Scientist: How can a nanobody grip a largely helical surface where leucines and alanines lie among charged side chains? It has to cover the greasy parts without stranding charges away from water. The target is a nuclear transport factor 2 family protein from Phenylobacterium sp.

The target sequence: MPSQDDTRLTLERYAAAWLKGDLPTLSALYADDIVFTYLGQHGLAGRHEGKPRALAALAEFTRRTGRRLKAVTDVMAGPNLGALVVREAMGPDAVEVTRVLVYTVRGGLMRTCTIYDEDPALIDRLVGDKPL

The starting nanobody: QVQLQESGGGLVQPGGSLRLSCAASGSTSPIVYTGWYRQAPGKQREQVATILFTGSTFYADSVKGRFTISRDNAKNTVYLQMNSLKPEDTAVYYCNAFLIGPGGRSSESWGQGTQVTVSS

A model of the two together, with the target as the first chain:
């Protein structure tokens, strides 16, 4: 059964792996059918379905934005839904922004992720219009 | 720090085959993907094929069914098998590796490129 504790533990494992750069653990926490959604008006915006496409989209977003994690400021968990609130530096000027990554979690695996950006215009500029 | 060395380019007739190699040295962890890009004169560099650390592969539409990317982890080498080559495949082919470390800090490495020429 899904639970707040299971959701919280999954998100805490993901955040720790992100801080360490532990790619195998990050990938293992995604469901095979994960759906990653970027909001905004850029070439990576929209739904990326399945683990291979989701990982490719995440890698390409990182390449274009130069994003790097500065802090995980909160881990929020309900029985099915959870969020990571993070501070990330973006672009060559290292502009710090808050991002909220909202996940659905079942069976210890992340099944969806939707990403909410404090400054969508900055993200649109850094990512540009080229599709994945 | 990762260094990439391409090899296997050359001149080939249409319909022929080539196998490109990309040997990685230095640190190969934590590489997210290794891939092949190409650039013809006067054109933008374009993705050809990518292999993720999970083994999943992606191909540009123009090469699907003709090219195969693969990896030999024991040799830290990624291969591009190019079959049924066409004159429009003529380009400099570059190996690329994208790395993500602690906190998502990223870096990118490129090889020097290897010329592939398909003469009609």
């Amino acid at each position: 059964m899904p639970s707040q504790d299971d959701t919280r533990l999954t998100l805490e494992r993901y955040a720790a792996a992100w801080l360490k750069g532990d790619l195998p653990t990050l990938s293992a926490l995604y469901a095979d059918d994960i759906v990653f959604t970027y909001l905004g008006q850029h070439g990576l915006a929209g739904r990326h379905e399945g683990k291979p496409r989701a990982l490719a989209a995440l890698a390409e977003f990182t390449r274009r934005t130069g994003r790097r994690l500065k802090a995980v400021t909160d881990v929020m968990a309900g029985p099915n839904l959870g969020a990571l609130v993070v501070r990330e530096a973006m672009g060559p000027d290292a502009v710090e922004v808050t991002r909220v990554l909202v996940y659905t979690v079942r069976g210890g695996l992340m099944r969806t992720c939707t990403i909410y950006d404090e400054d969508p215009a900055l993200i649109d500029r850094l990512v540009g219009d080229k599709p994945l | 720090q990762v260094q990439l060395q391409e090899s296997g380019g050359g001149l080939v007739q249409p319909g022929g085959s080539l196998r490109l190699s990309c040997a990685a040295s230095g640190s190969t962890s934590p590489i997210v993907y290794t891939g092949w890009y190409r650039q013809a004169p006067g054109k933008q560099r374009e993705q050809v094929a990518t292999i993720l650390f999970t083994g999943s592969t992606f191909y540009a539409d123009s090469v699907k069914g003709r090219f195969t990317i693969s990896r030999d982890n024991a040799k830290n080498t990624v291969y591009l098998q190019m079959n049924s080559l066409k004159p429009e495949d003529t380009a400099v082919y570059y190996c690329n590796a994208f790395l993500i470390g602690p906190g998502g800090r990223s870096s990118e490495s490129w090889g020097q490129g290897t010329q592939v020429t398909v003469s009609s």

Colleague: All the structures and binding outcomes here are computed, not measured. Numbering runs sequentially along each chain, with no antibody scheme. At the start, the binder's CDR1 loop lies against target Leu23 and Ala59, and CDR2 against target Leu23, Ser27, Pro52 and Ala56. CDR3 reaches target Thr62 and Arg63, and its backbone hydrogen-bonds to the target's backbone.

Scientist: What does Phe98Leu, in CDR3, do?

Colleague: It ranks higher and is carried forward. The phenylalanine rests on target Ala59, Thr62 and Arg63, and leucine keeps Ala59 and Arg63. Target Arg63 also gains a hydrogen bond from binder Tyr33 and a salt bridge with binder Glu108, while binder Arg105 settles against target Arg68. The smaller side chain may give these polar groups room to pair.

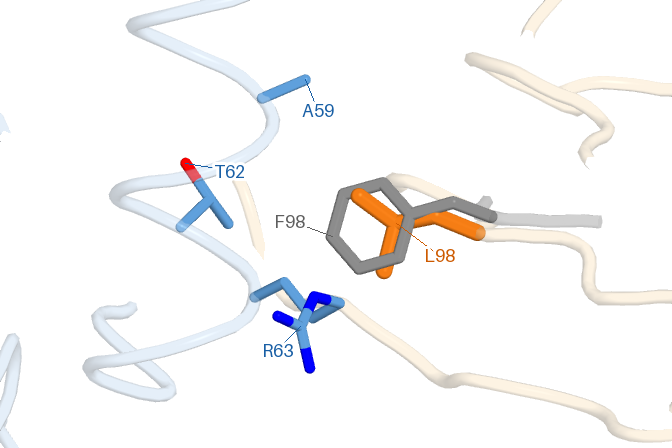
Phe98Leu, with the old side chain in gray, the new one in orange, and target Ala59, Thr62 and Arg63 in blue. Each close-up shows one of several predicted models, with close polar atoms joined by dashes; the text counts only contacts that most of the models share.

Scientist: And Val32Trp, in CDR1?

Colleague: The modelled interaction gets stronger, so the best design so far now carries both replacements. Valine reaches only target Leu23. Tryptophan spreads across target Leu23, Leu55, Leu58 and Ala59 and hydrogen-bonds to the backbone of Leu55. Its broad ring, with an NH on one edge, seems well suited to a hydrophobic patch with an available carbonyl.

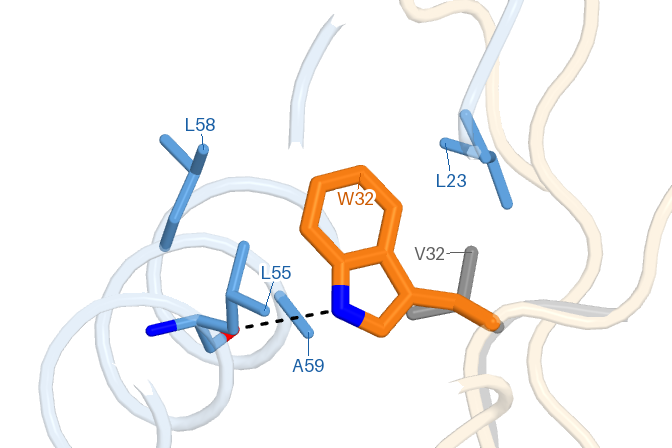
Val32Trp beside target Leu23, Leu55, Leu58 and Ala59.

Scientist: How does Phe58Glu, in CDR2, fare?

Colleague: It ranks far lower and is dropped. The ring lies against target Pro52, Arg53 and Ala56, whereas glutamate offers only a salt bridge with Arg53. An ion pair competing with water probably cannot repay the lost nonpolar contact.

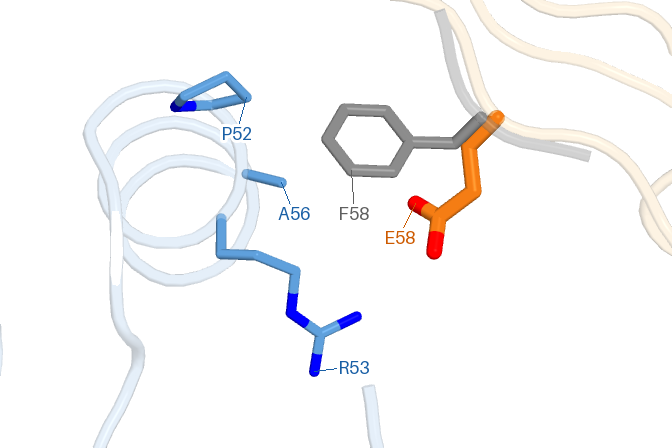
Phe58Glu with target Pro52, Arg53 and Ala56.

Scientist: What about Tyr33Phe/Leu98Ser, across CDR1 and CDR3?

Colleague: The pair is predicted to destabilize the complex greatly, and neither is kept. Binder Phe33 retains the tyrosine's contact with target Ala59 and adds Arg63, but serine only grazes Arg63 where leucine covers both. Binder Trp32 also loses its hydrogen bond. Thinner packing at 98 could be responsible, though its effect cannot be separated from removing the tyrosine's hydroxyl.

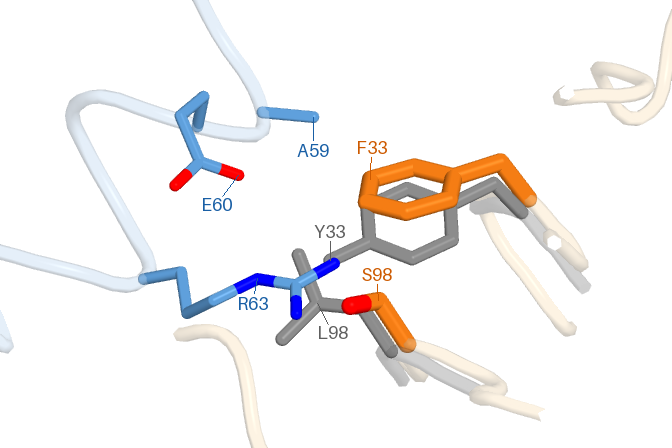
Tyr33Phe/Leu98Ser near target Ala59, Glu60 and Arg63.

Scientist: What happens with Ile100Arg/Glu108Trp, both in CDR3?

Colleague: That design ranks far below the best so far. Binder Ile100 ordinarily sits against target Leu23 and Thr62, and binder Glu108 pairs with target Arg63. The variant cannot be placed reliably, so its contacts are unknown. Adding a positive charge and removing a negative one near the target's arginines is a plausible difficulty.

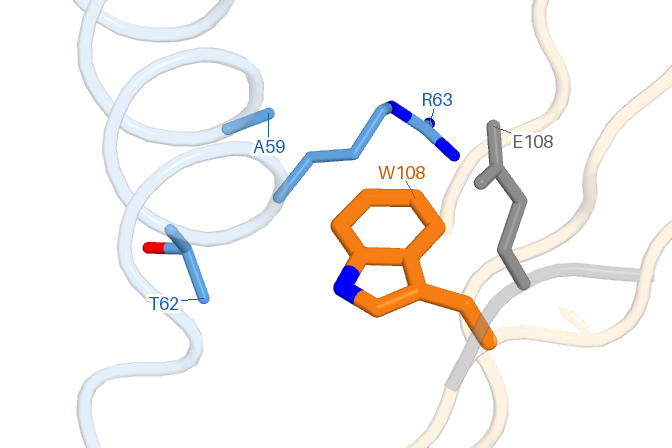
Glu108Trp with target Ala59, Thr62 and Arg63.

Scientist: And Gly101Ala, in the same loop?

Colleague: The modelled interaction gets much weaker, so glycine stays. It just brushes target Gly21, and alanine does little more with target Lys20 and Gly21. The losses lie elsewhere: binder Pro102 leaves target Lys20, binder Gly103 loses its backbone pairing with target Trp18, and binder Ser56 leaves target Pro52. Even a methyl group may alter the loop's shape.

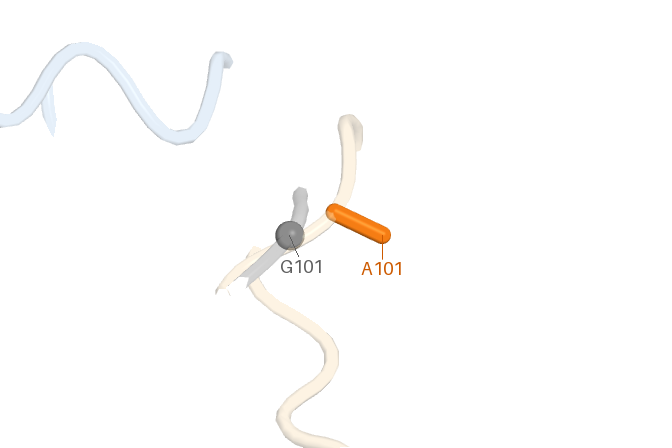
Gly101Ala, with no target residue near enough to be drawn.

Scientist: What comes of Trp32Asp, in CDR1?

Colleague: It ranks far lower, and tryptophan is retained. Aspartate keeps only target Leu23, giving up Leu55, Leu58 and Ala59, and binder Pro30, Phe53 and Ser56 lose contacts too. New hydrogen bonds from binder Tyr33 and framework Tyr37 do not make up the difference. A short, charged group is probably poor cover for this greasy patch.

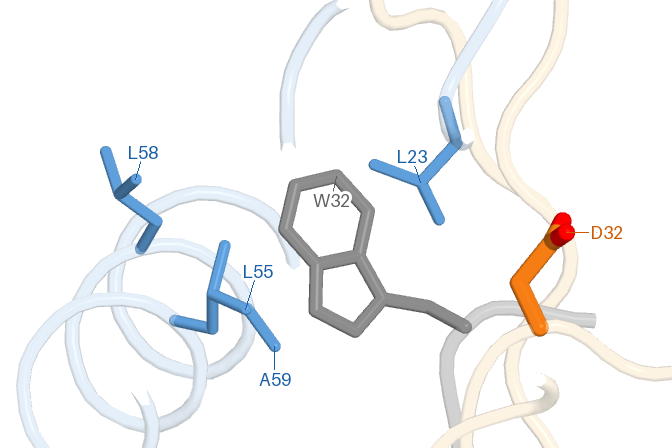
Trp32Asp beside target Leu23, Leu55, Leu58 and Ala59.

Scientist: How about Gly101Ser, in CDR3?

Colleague: Serine is predicted to destabilize the complex substantially and is set aside. Like glycine, it scarcely meets target Gly21. Yet binder Gly103 again loses its backbone pairing with target Trp18, binder Trp32 loses its hydrogen bond, and binder Pro30 leaves target Leu23. This suggests the loop needs glycine's backbone freedom or its lack of bulk.

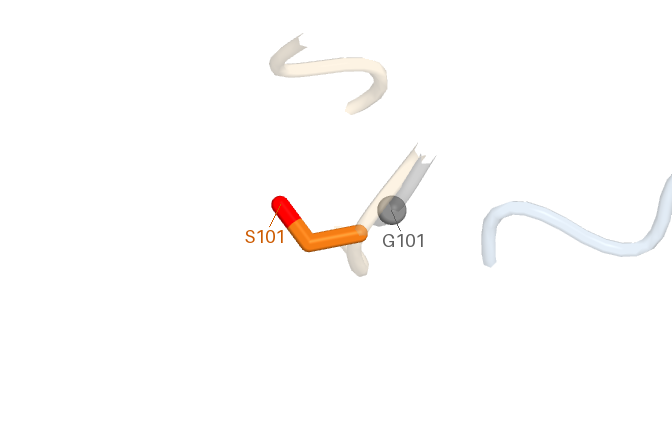
Gly101Ser, with no target residue within drawing range.

Scientist: What does Phe53Ile/Gly101Asn, in CDR2 and CDR3, give?

Colleague: A design that ranks far lower and is not pursued. Beforehand, binder Phe53 leans on target Leu23 and Ser27, and binder Gly101 skims target Gly21. Afterwards there is no dependable arrangement to inspect. Losing the glycine might be enough, given the earlier rounds, but either replacement could contribute.

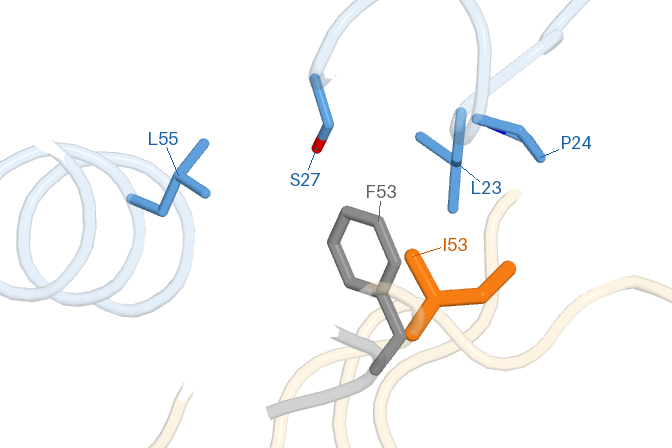
Phe53Ile with target Leu23, Pro24, Ser27 and Leu55.

Scientist: And Gly104Glu, in CDR3?

Colleague: The modelled interaction gets weaker, so the replacement is dropped. Glycine lightly touches target Trp18, Thr62 and Arg67. Glutamate presses against Trp18 and forms a salt bridge with Arg67, but neighbouring binder Gly103 loses a backbone hydrogen bond to that tryptophan. Disturbing the loop may cost more than the new contacts return.

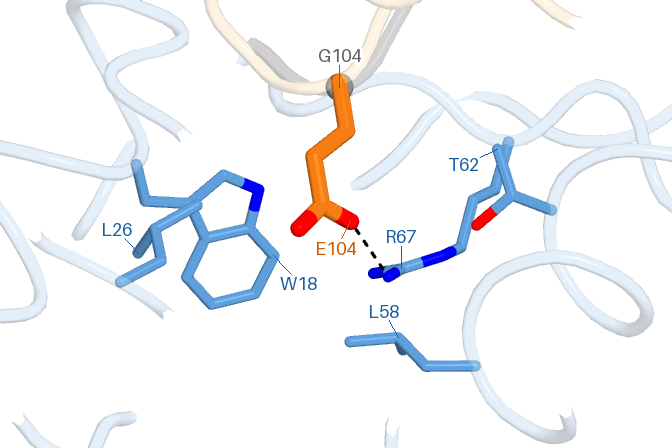
Gly104Glu among target Trp18, Leu26, Leu58, Thr62 and Arg67.

Scientist: Where does Phe53Tyr/Gly103Leu, in CDR2 and CDR3, rank?

Colleague: Far lower, leaving the best design so far unchanged. Tyrosine keeps target Leu23 and Ser27, adds Pro24, and hydrogen-bonds to the target backbone there. Leucine rests on target Leu19 and preserves the glycine's backbone bonds to Leu19 and Leu69, but not to Trp18. Despite some new contacts elsewhere, binder Phe58 leaves target Pro52 and Arg53, and binder Trp32 loses its hydrogen bond. The binder seems to shift, and neither replacement can be singled out.

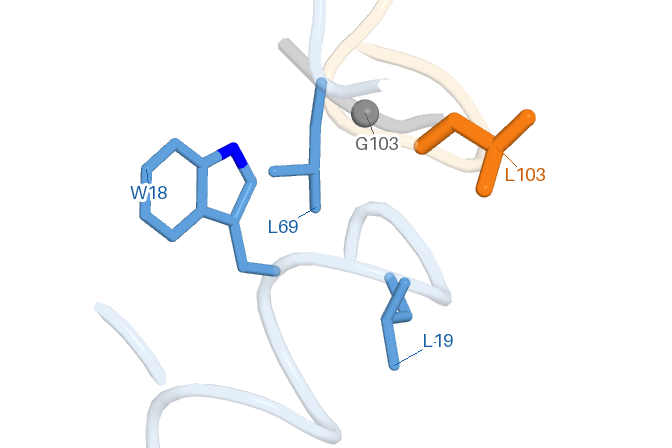
Gly103Leu beside target Trp18, Leu19 and Leu69.

Scientist: What is the effect of Ser56Thr, in CDR2?

Colleague: It ranks lower, and serine stays. Both side chains sit against target Pro52. Threonine adds a methyl branch close to the backbone, but the contacts do not explain the result.

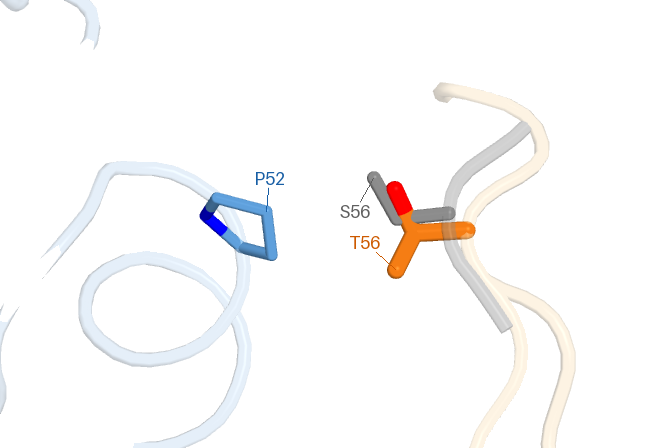
Ser56Thr next to target Pro52.

Scientist: And Gly101Pro, in CDR3?

Colleague: Proline ranks far lower and is rejected. Glycine's faint contact with target Gly21 has no counterpart to examine, because the variant's placement is too uncertain. Proline restricts the backbone severely, so the result fits the idea that this loop needs a shape most accessible to glycine.

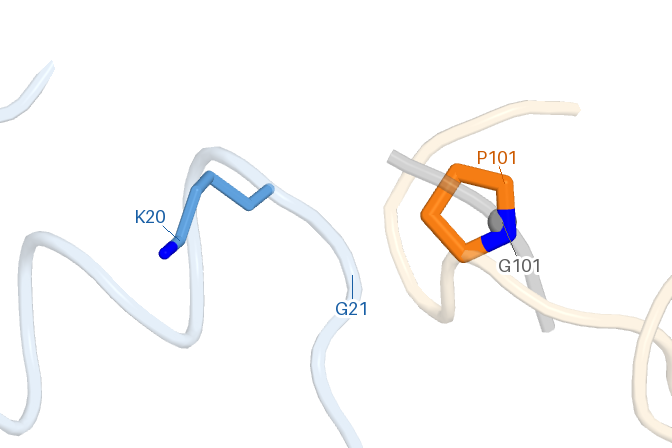
Gly101Pro near target Lys20 and Gly21.

Scientist: How does Phe53Leu, in CDR2, do?

Colleague: The modelled interaction gets much weaker, so phenylalanine remains. Leucine holds on to target Leu23 but no longer reaches target Ser27. Since this replacement comes alone, it suggests that being hydrophobic is insufficient here, and that the ring's reach or flat face matters.

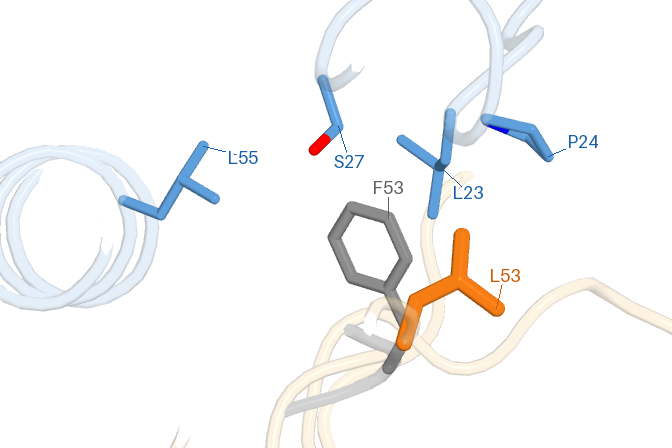
Phe53Leu with target Leu23, Pro24, Ser27 and Leu55.

Scientist: What about Pro30Asn/Ile100Leu, in CDR1 and CDR3?

Colleague: Together they are predicted to stabilize the complex, and both join the best design so far. Asparagine trades proline's contact with target Leu23 for a hydrogen bond to the backbone of target Gly21. Leucine keeps isoleucine's contact with target Leu23 and exchanges Thr62 for Trp18 and Gly21. Binder Trp32 now also reaches target Trp18 and Thr62, and binder Tyr33 bonds to target Glu60. In return, binder Pro102 leaves target Lys20 and binder Gly103 loses its bonds to target Trp18. The hydrophobic centre may fit more closely, but the credit belongs to the pair.

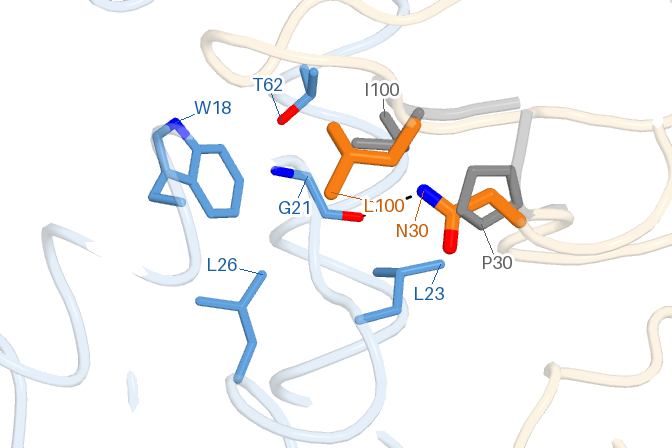
Pro30Asn/Ile100Leu among target Trp18, Gly21, Leu23, Leu26 and Thr62.

Scientist: What follows from Tyr33Ile/Leu98Ala, in those same loops?

Colleague: The design ranks far lower and is discarded. Tyrosine lies on target Ala59 and hydrogen-bonds to Glu60 and Arg63, while isoleucine makes only glancing contacts and has no hydroxyl to offer. Alanine gives up leucine's packing against target Ala59 and Arg63. Binder Trp32 also loses target Trp18 and its hydrogen bond. Shrinking both side chains probably leaves this helix poorly covered.

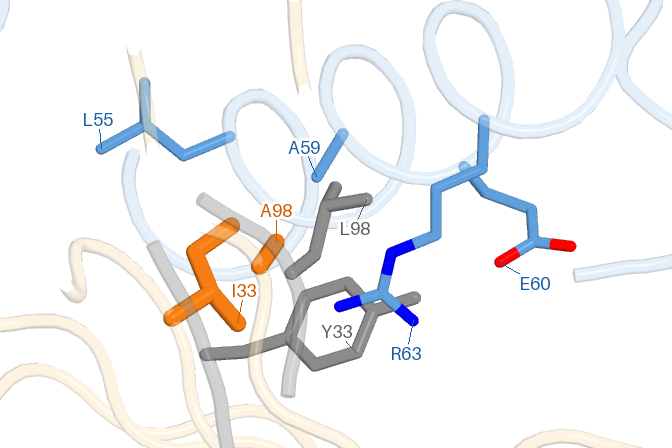
Tyr33Ile/Leu98Ala near target Leu55, Ala59, Glu60 and Arg63.

Scientist: And Ile31Asn/Phe53His, in CDR1 and CDR2?

Colleague: They are predicted to destabilize the complex markedly, so neither is adopted. Either residue at binder position 31 hardly touches target Leu23. Histidine keeps phenylalanine's contacts with target Leu23 and Ser27 and hydrogen-bonds to the serine, but loses target Leu55. Binder Trp32 parts from target Trp18, and binder Tyr33 loses its bond to target Glu60. A more polar ring may suit these leucines less well, although an effect from position 31 is possible.

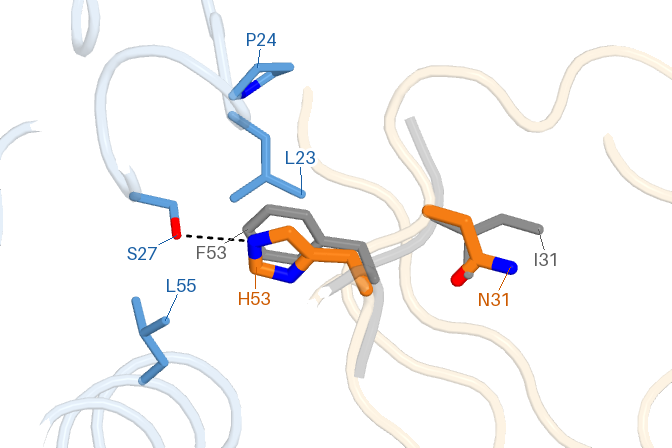
Ile31Asn/Phe53His with target Leu23, Pro24, Ser27 and Leu55.

Scientist: How does Trp32Met/Leu98Thr, in CDR1 and CDR3, compare?

Colleague: The modelled interaction gets far weaker, and the pair is dropped. Tryptophan spans target Trp18, Leu23, Leu58, Ala59 and Thr62 and bonds to the Leu55 backbone, while methionine retains only Ala59. Threonine makes no lasting contact where leucine meets target Ala59 and Arg63. Binder Leu52, Ser56 and Phe58 all come away from target Pro52. Despite a few gains elsewhere, lost packing is the likely cause, with each replacement's share unknown.

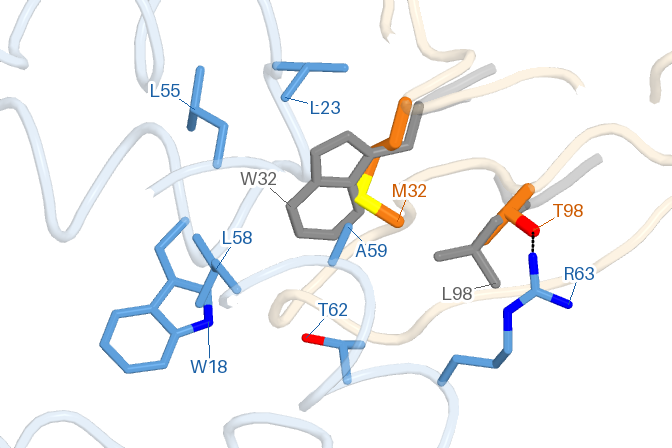
Trp32Met/Leu98Thr among target Trp18, Leu23, Leu55, Leu58, Ala59, Thr62 and Arg63.

Scientist: Which design comes out best overall?

Colleague: The one carrying Pro30Asn/Val32Trp/Phe98Leu/Ile100Leu. It ranks far higher than the start, and its interface is predicted with confidence.

Its sequence: QVQLQESGGGLVQPGGSLRLSCAASGSTSNIWYTGWYRQAPGKQREQVATILFTGSTFYADSVKGRFTISRDNAKNTVYLQMNSLKPEDTAVYYCNALLLGPGGRSSESWGQGTQVTVSS

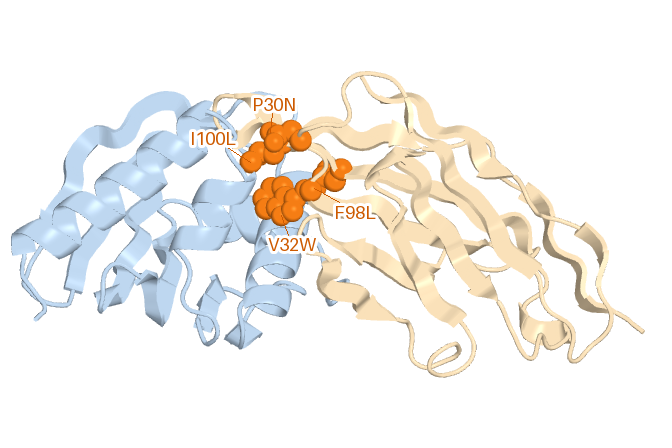
The whole final complex, with the target in pale blue, the binder in pale orange, and the Pro30Asn/Val32Trp/Phe98Leu/Ile100Leu side chains as orange spheres.

Scientist: So what does this target want from a binder?

Colleague: The predictions favor aromatic cover for its hydrophobic helical surface. That means tryptophan at binder position 32, reaching from target Trp18 to Ala59, with binder Phe53 over target Leu23 and Ser27 and binder Phe58 over target Pro52 and Ala56. They prefer leucine to phenylalanine at binder position 98, where binder Tyr33 and Glu108 supply polar partners for the nearby target Arg63. Still smaller residues at 98 fare poorly, though they appear only alongside other replacements. Binder Asn30 and Leu100 are favored as a pair.

In CDR3, the predictions favor keeping the glycines. Binder Gly103 pairs backbone to backbone with target Leu19 and Leu69, binder Gly104 does so with target Trp18, and binder Gly101 appears to permit the loop's shape. They argue against adding side chains there, shrinking the aromatic residues, or accepting a new salt bridge at the expense of packing or backbone hydrogen bonds.